Side chains at the interface of a minibinder and LRRC57

The target is zebrafish leucine-rich repeat-containing protein 57 (LRRC57): MGNSALKAHLETSQKTGVFQLTGKGLTEFPEDLQKLTANLRTVDLSNNKIEELPAFIGSFQHLKSFTISCNKLTSLPNDIGKLKKLETLILNGNQLKQLPSSIGQLKSLRTLSLSGNQFKEFPSGLGTLRQLDVLDLSKNQIRVVPAEVAELQAIEINLNQNQISSVTQEVSRTPRLKVLRLEENCLELSSIPLSILTDSQVSLLSVEGNLFEVKKMRDLEGYDKYMERFTATKKKFA

The starting binder is a helical design of 78 residues: MTRRDRRNRAEAQQKMALLAQASAAGASNQEMKDLFAALLEEILEAADNDDDLTDDDRDDVATMIIILKEEAYRLMAQ

Modelled complex:
């Protein structure tokens, strides 16, 4: 992108609080955004070729929404944790394998989307995100839903299109979990923790595309209790 | 039918009208997804700021939005 076009965009963004520069082949985070750290509330740098975020990312004091999907990020700097007003962080389609320890400092975060990255293990340190509603980890390479999931505050955990073959019984203790998506994984019927059916708040458990016929779920202990929650939830939509 | 149900229906009708206006004006599929997401976020923000709602009520609204958004996006991808 030429300097004059970027300058005009920066001037507009200073007034609107929104900077959107997508699909332009950027290889680096625009350094000139440092001039707007007090102004920007929304940044979208999706569909570029950015490989890393600068340390000054933590200086965007008012940033509520940051989208940088379909780039080439392999890591996030610890400075990401300084974004105290950040509510939405969308990192889909990057090359992330882990999160920085500071991720748990994002006290306002409601949505964390990491779809289409390179996670091989369920990321740790997310239990401190007290405002979290949505955690999207679809299209990764995760094999296990570990006991630490019970620490999460998320209403939705999306693990579609992973390689999950084992799910902890502790998932039923996840305090606010209503929607658990496990479509297109490596689950056998015996991999379904019965406690999620009998003793949880989960009202939508999607397991299509695993190693069993979904209709066989009817044979599991607790299925009728789960269906009561599912039906009650659908009735609220009516 | 409760007062909350009537309000929710009226808000849904208003949101659908905004989507129809954007479609008639020639909005792209991505612009339609962005508008839909923005409208759903307005509903959730209103629920977050409503002192009459319990935490459970707010979470029910968030759950509804989560489910509706995914269903709508799957339909749009067809």
């Amino acid at each position: 992108m030429g300097n004059s076009a970027l300058k005009a965009h920066l001037e507009t963004s200073q007034k609107t609080g929104v900077f959107q520069l997508t699909g332009k082949g950027l290889t680096e985070f625009p350094e000139d955004l440092q001039k707007l750290t007090a102004n920007l509330r929304t940044v979208d740098l999706s569909n570029n070729k950015i490989e890393e975020l600068p340390a000054f990312i933590g200086s965007f004091q008012h940033l509520k929404s940051f989208t940088i999907s379909c780039n080439k990020l392999t890591s996030l700097p610890n400075d990401i944790g300084k974004l105290k007003k950040l509510e939405t962080l969308i990192l889909n389609g990057n090359q992330l394998k882990q999160l920085p320890s500071s991720i748990g400092q994002l006290k306002s975060l409601r949505t964390l989307s990491l779809s289409g990255n390179q996670f091989k293990e369920f990321p740790s340190g997310l239990g401190t995100l007290r405002q979290l509603d949505v955690l999207d980890l679809s299209k990764n390479q995760i094999r296990v839903v570990p006991a630490e999931v019970a620490e999460l505050q998320a209403i939705e955990i999306n693990l579609n299109q992973n390689q999950i073959s084992s799910v902890t019984q502790e998932v039923s203790r996840t305090p606010r979990l209503k929607v658990l998506r496990l479509e297109e994984n490596c689950l056998e019927l015996s991999s379904i923790p019965l406690s999620i059916l009998t003793d949880s708040q989960v009202s939508l458990l999607s397991v299509e595309g695993n190693l069993f016929e979904v209709k066989k779920m009817r044979d599991l202990e607790g299925y009728d209790k789960y269906m009561e929650r599912f039906t009650a939830t659908k009735k609220k939509f009516a | 039918m409760t007062r909350r149900d009537r309000r929710n229906r009226a808000e849904a009708q208003q949101k659908m009208a905004l989507l129809a206006q954007a479609s008639a004006a020639g909005a792209s599929n991505q612009e339609m997804k962005d508008l839909f997401a923005a409208l759903l976020e307005e509903i959730l923000e209103a629920a977050d700021n409503d002192d009459d709602l319990t935490d459970d009520d707010r979470d029910d609204v968030a759950t509804m939005i989560i489910i509706l958004k995914e269903e709508a996006y799957r339909l749009m991808a067809q």

The target site mixes hydrophobic residues (Val134, Ile155, Val179, Phe237) with basic ones (Arg110, Arg176, Lys178, Arg181, Lys236) and acidic ones (Asp133, Glu156). The binder initially meets it mainly through helix 3. Every structure and every verdict on binding here comes from computation rather than measurement. Each variant is built from and compared with the incumbent, the best design so far.

Variant 1 changes Ala12 to Leu, Arg58 to Thr and Thr63 to Met, which is predicted to improve binding. Leu12, on helix 1, gains contact with target Phe237. On helix 3, Thr58 gives up a salt bridge to target Asp133 but removes a positive charge near Arg110 and Arg176. Where Thr63 meets only target Lys178, Met63 also reaches Ile155, Val179 and Phe237. The pose shifts, and hydrophobic burial and reduced repulsion may both help. This becomes the incumbent.

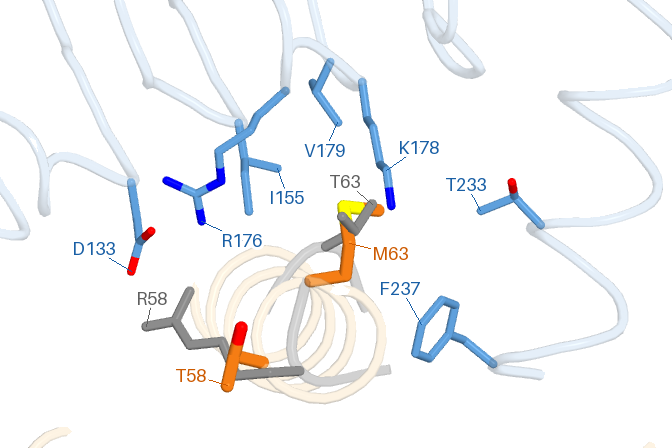
Thr63 to Met and Arg58 to Thr, with old side chains gray, new ones orange, and target residues, including Ile155, Arg176 and Phe237, blue. Each close-up shows one of several predicted models, with close polar atoms joined by dashes; only those that persist from model to model count as bonds in the text.

Variant 2 changes Asp59 to Tyr, Lys69 to Arg and Glu70 to Asp, all on helix 3, and the predicted outcome is a large loss of binding. Positions 69 and 70 keep their salt bridges. Tyr59 hydrogen-bonds to the backbone of target Pro175 but forfeits aspartate's bridges to Arg176 and Lys178, plausibly the main cost. The incumbent stays.

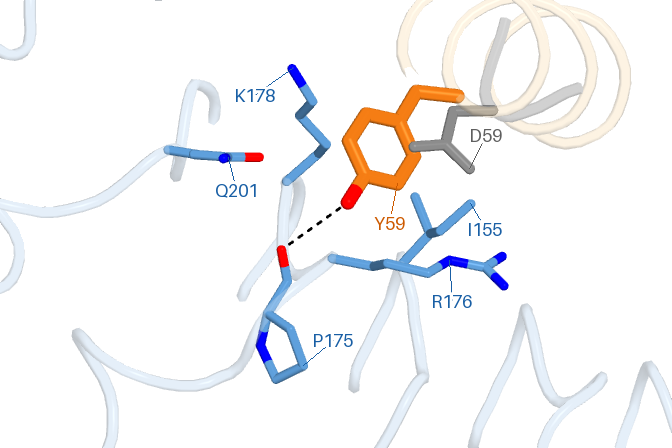
Asp59 to Tyr beside target Pro175, Arg176 and Lys178.

In variant 3, Asp60 to Gln with Met63 to Lys makes predicted binding far weaker, and neither is kept. No reliable pose emerges, so we reason from the old contacts: glutamine cannot preserve the salt bridge to target Lys236, and lysine would bring charge into a hydrophobic patch beside target Lys178.

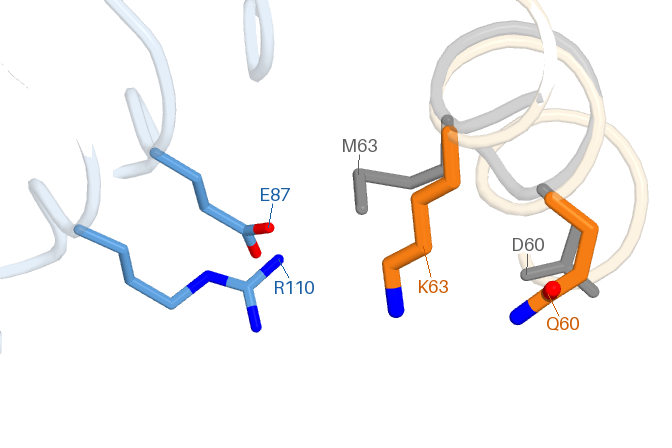
Met63 to Lys and Asp60 to Gln, with the old binder overlaid on the new pose and target Glu87 and Arg110 drawn.

Variant 4 changes Met1 to Glu, Arg9 to Trp and Ile66 to Glu, and binding is expected to be much weaker. The binder cannot be placed with confidence. Ile66 ordinarily lies against target Val134, Ile155 and Glu156, where a carboxylate would presumably suffer both burial and repulsion, though the other substitutions may contribute. The incumbent stands.

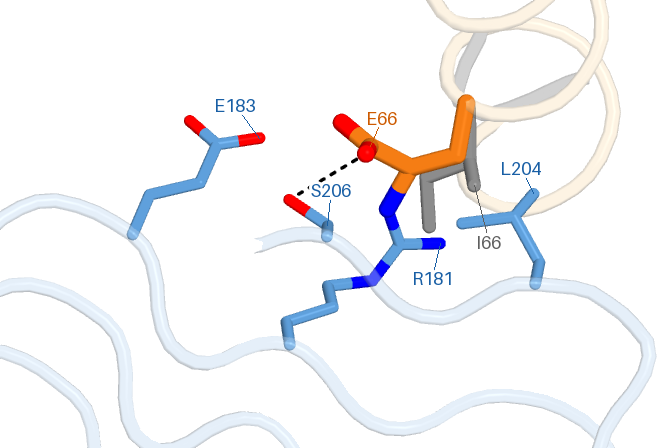
Ile66 to Glu, with the old binder overlaid on the new pose near target Arg181, Glu183 and Leu204.

Variant 5 changes Ala38 to Phe, Ala47 to Gly and Glu70 to Asp, leaving modelled binding about the same. Neither helix 2 position holds a target contact before or after, and Asp70 preserves the bridge to target Arg181, although it sits near Glu156. Nothing carries forward.

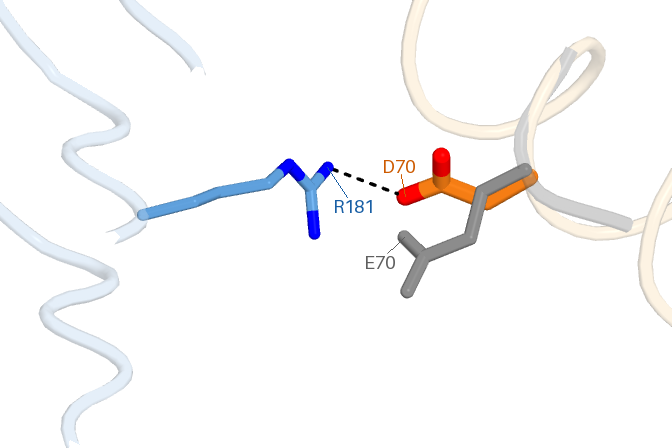
Glu70 to Asp beside target Arg181.

Variant 6 changes Met1 to Asp, Asp5 to Trp and Asp59 to Tyr, which is predicted to impair binding severely. Its pose is too uncertain to interpret. Tyr59 again removes the acid that pairs with target Arg176 and Lys178, a possible cause shared with variant 2. The incumbent remains.

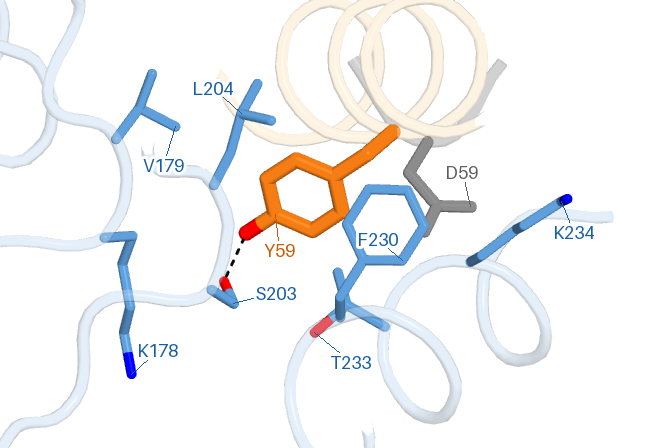
Asp59 to Tyr, with the old binder overlaid on the new pose near target Lys178, Val179 and Leu204.

Variant 7 changes Leu44 to Arg and Glu70 to Asp, and the computed outcome is a large improvement in binding. Leu44, on helix 2, only grazes target Arg110. Arg44 lies against it despite their like charges, forms a salt bridge with target Glu87 and hydrogen-bonds to Thr88 and Thr111. Since Asp70 also appears in the neutral variant 5, this polar network is the likelier explanation, though neither substitution is tested alone. Both enter the new incumbent.

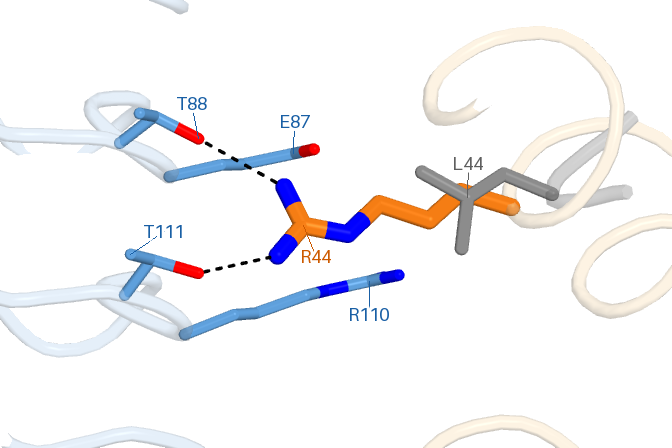
Leu44 to Arg among target Glu87, Thr88, Arg110 and Thr111.

In variant 8, changing Arg9, Asp48 and Ile66 each to Trp makes modelled binding far weaker, with no dependable pose. The original residues meet the target's C-terminus, Arg110 and the Val134 patch, respectively. Bulky rings may not fit these places, but we cannot apportion the loss. None is retained.

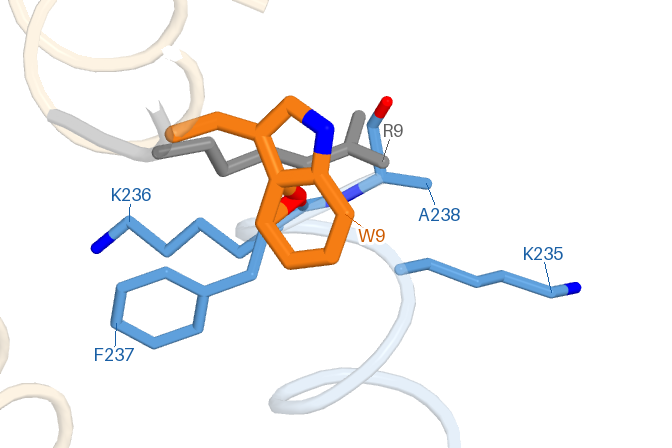
Arg9 to Trp with target Lys235 through Ala238.

Variant 9 changes Asp5 to Trp and Arg44 to Asn, and binding is predicted to weaken sharply. Trp5 still touches target Lys236. The shorter, neutral Asn44 hydrogen-bonds to target Arg110 but loses Glu87, Thr88 and Thr111, suggesting that arginine's reach and charge matter. The incumbent stays.

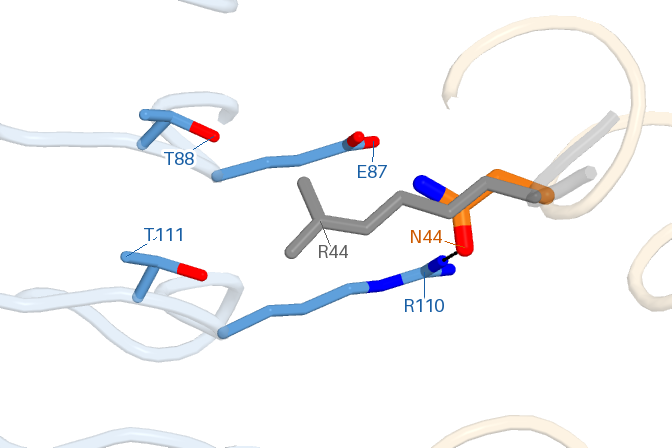
Arg44 to Asn among target Glu87, Thr88, Arg110 and Thr111.

Variant 10 changes Arg9 to Gln, Asp34 to Asn and Lys69 to Leu, and the predicted effect is that binding gets weaker. Gln9 finds new backbone hydrogen bonds but lets go of target Ala238. Asn34 loses a hydrogen bond to target Gln20, and Leu69 cannot pair with target Glu156. Any of these losses could matter, and the variant is dropped.

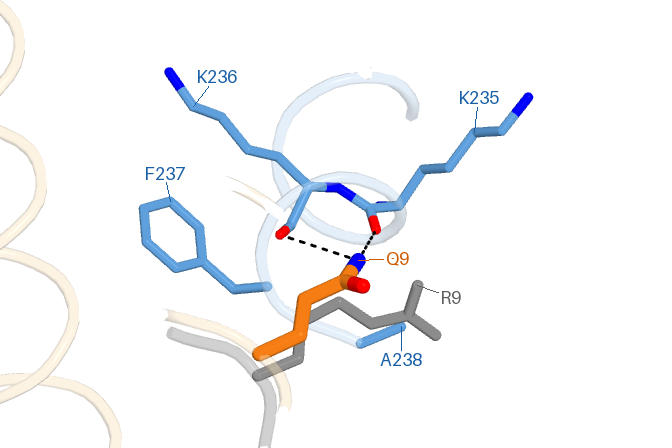
Arg9 to Gln beside target Lys235 through Ala238.

Variant 11 changes Met63 to Glu and Lys69 to Arg, which is expected to impair binding. Arg69 reproduces lysine's contacts. Glu63 gains a salt bridge to target Lys178 but leaves Ile155 and Val179, so charge pairing seems a poor exchange for hydrophobic contact here. The incumbent stands.

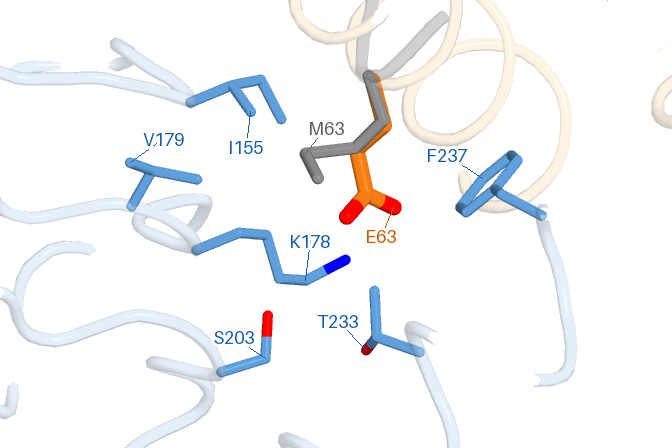
Met63 to Glu among target Ile155, Lys178, Val179 and Phe237.

Variant 12 changes Met1 to Leu, Leu40 to Ala and Lys69 to Arg, and the predicted outcome is a slight improvement. Position 1 still only brushes the target, position 40 has no lasting contact, and Arg69 keeps the bridge to target Glu156. Meanwhile, binder Arg44 trades its threonine hydrogen bonds for a bridge to target Asp133. The contacts do not clearly explain the gain, but this becomes the incumbent.

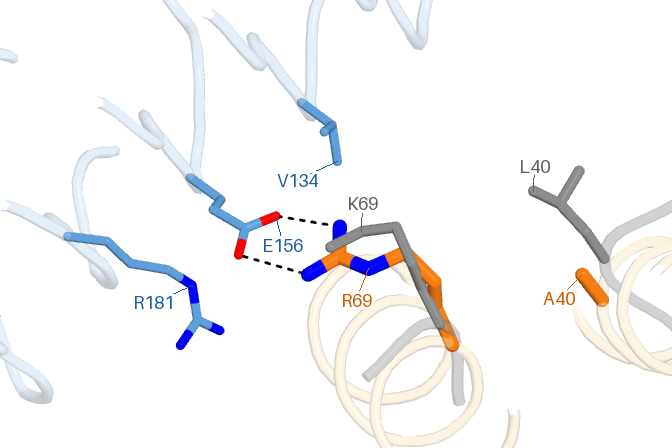
Lys69 to Arg and Leu40 to Ala, with target Val134, Glu156 and Arg181.

In variant 13, Gln13 to Ser, Asp60 to Arg and Ile67 to Trp make predicted binding weaker. Ser13 loses a hydrogen bond to the backbone of target Ala238, and Arg60 turns attraction to target Lys236 into repulsion. The added contact of Trp67 with Ala238 apparently cannot compensate. Nothing is kept.

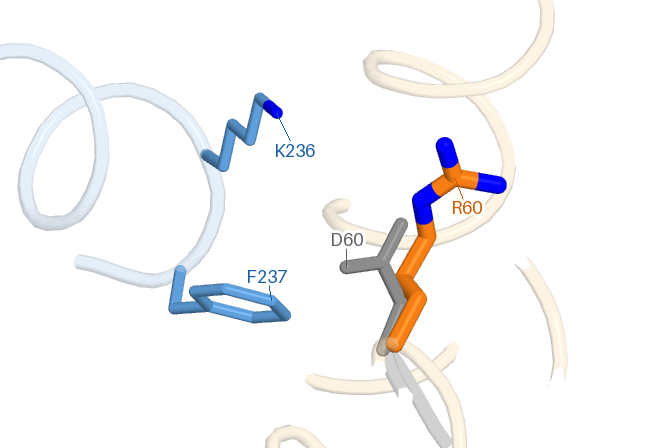
Asp60 to Arg beside target Lys236 and Phe237.

Variant 14 changes Asp5 to Glu, Ala37 to Ser and Ala77 to Gln, and binding is expected to be about the same. Glu5 adds a salt bridge to target Lys236, perhaps too exposed to water to count for much, while the other positions stay off the interface. The incumbent remains.

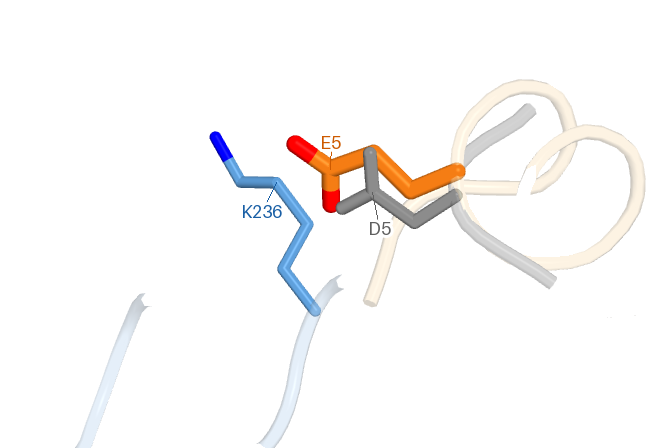
Asp5 to Glu beside target Lys236.

Variant 15 changes Leu1 to Met and Ser28 to Gly, with little predicted effect on binding. Both are loop positions: either residue at 1 skims target Lys235 and Lys236, and neither at 28 engages the target. The incumbent is unchanged.

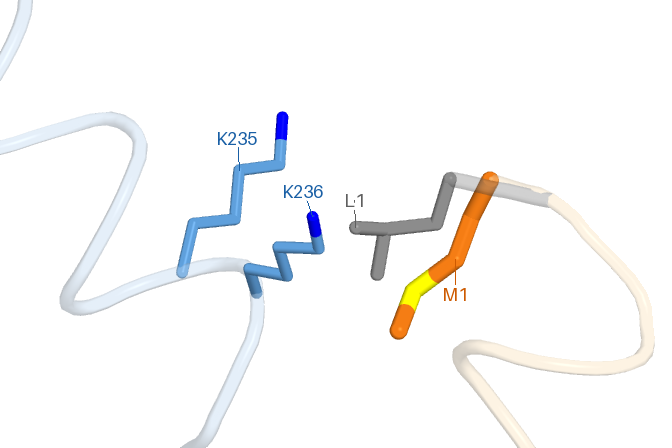
Leu1 to Met near target Lys235 and Lys236.

Variant 16 changes Leu1 to Met, Asn29 to Asp and Thr58 to Lys, which makes essentially no difference to computed binding. Position 1 stays marginal and the others make no stable contact, so Lys58 apparently escapes the repulsion seen with Arg58. The incumbent stays.

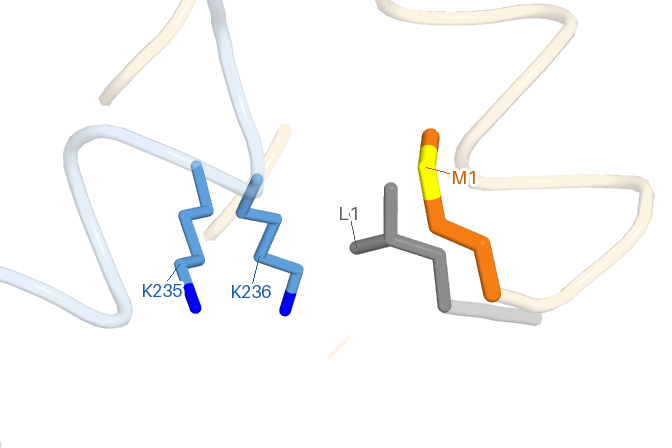
Leu1 to Met near target Lys236.

Variant 17 changes Arg9 to Asn and Ile66 to Phe, and the modelled outcome is a loss of binding. Asn9 no longer reaches target Ala238. Phe66 adds target Asp133 to isoleucine's contacts, but binder Arg44 loses its bridge to that residue and binder Leu12 leaves target Phe237. Shorter reach at 9 or crowding at 66 could be responsible, and neither is kept.

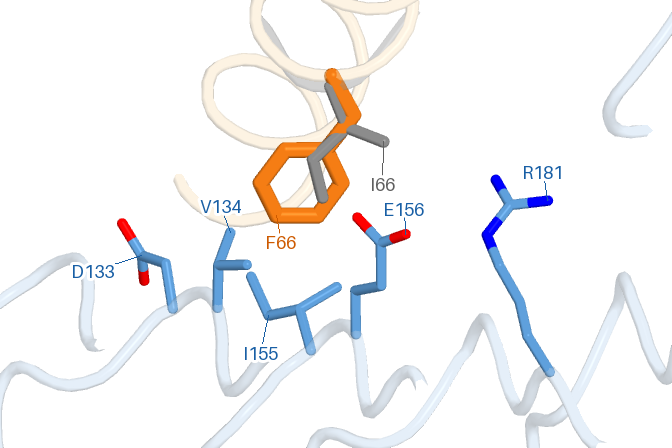
Ile66 to Phe among target Asp133, Val134, Ile155 and Glu156.

The best design overall is variant 12, predicted to bind far better than the start and with a confidently modelled interface. It carries Leu1, Leu12, Ala40, Arg44, Thr58, Met63, Arg69 and Asp70: LTRRDRRNRAELQQKMALLAQASAAGASNQEMKDLFAALAEEIREAADNDDDLTDDDTDDVAMMIIILRDEAYRLMAQ

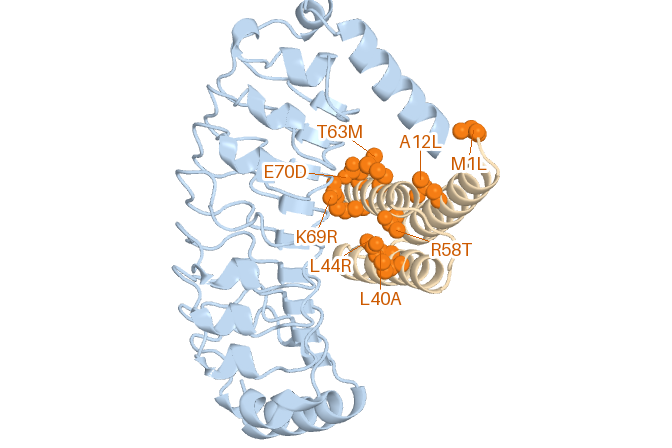
The final complex, with the target pale blue, the binder pale orange and side chains that differ from the start as orange spheres.

The predictions favor a hydrophobic center bordered by matched charges. Binder Met63 and Ile66 cover target Val134, Ile155 and Val179, while binder Leu12, Met63, Met64 and Ile67 gather around target Phe237. Acids at binder positions 59, 60 and 70 pair with the target's Arg176 and Lys178, its Lys236, and its Arg181, respectively, and a base at 69 meets target Glu156. Long arginines appear to suit position 44, within reach of target Glu87 or Asp133, and position 9, along the target's C-terminus.

The same predictions argue against charge at 63 or 66, aromatic bulk at 9 or 66, removing the acids at 59 and 60, and shortening Arg9 or Arg44. Because the substitutions come in groups, each of these preferences is an inference.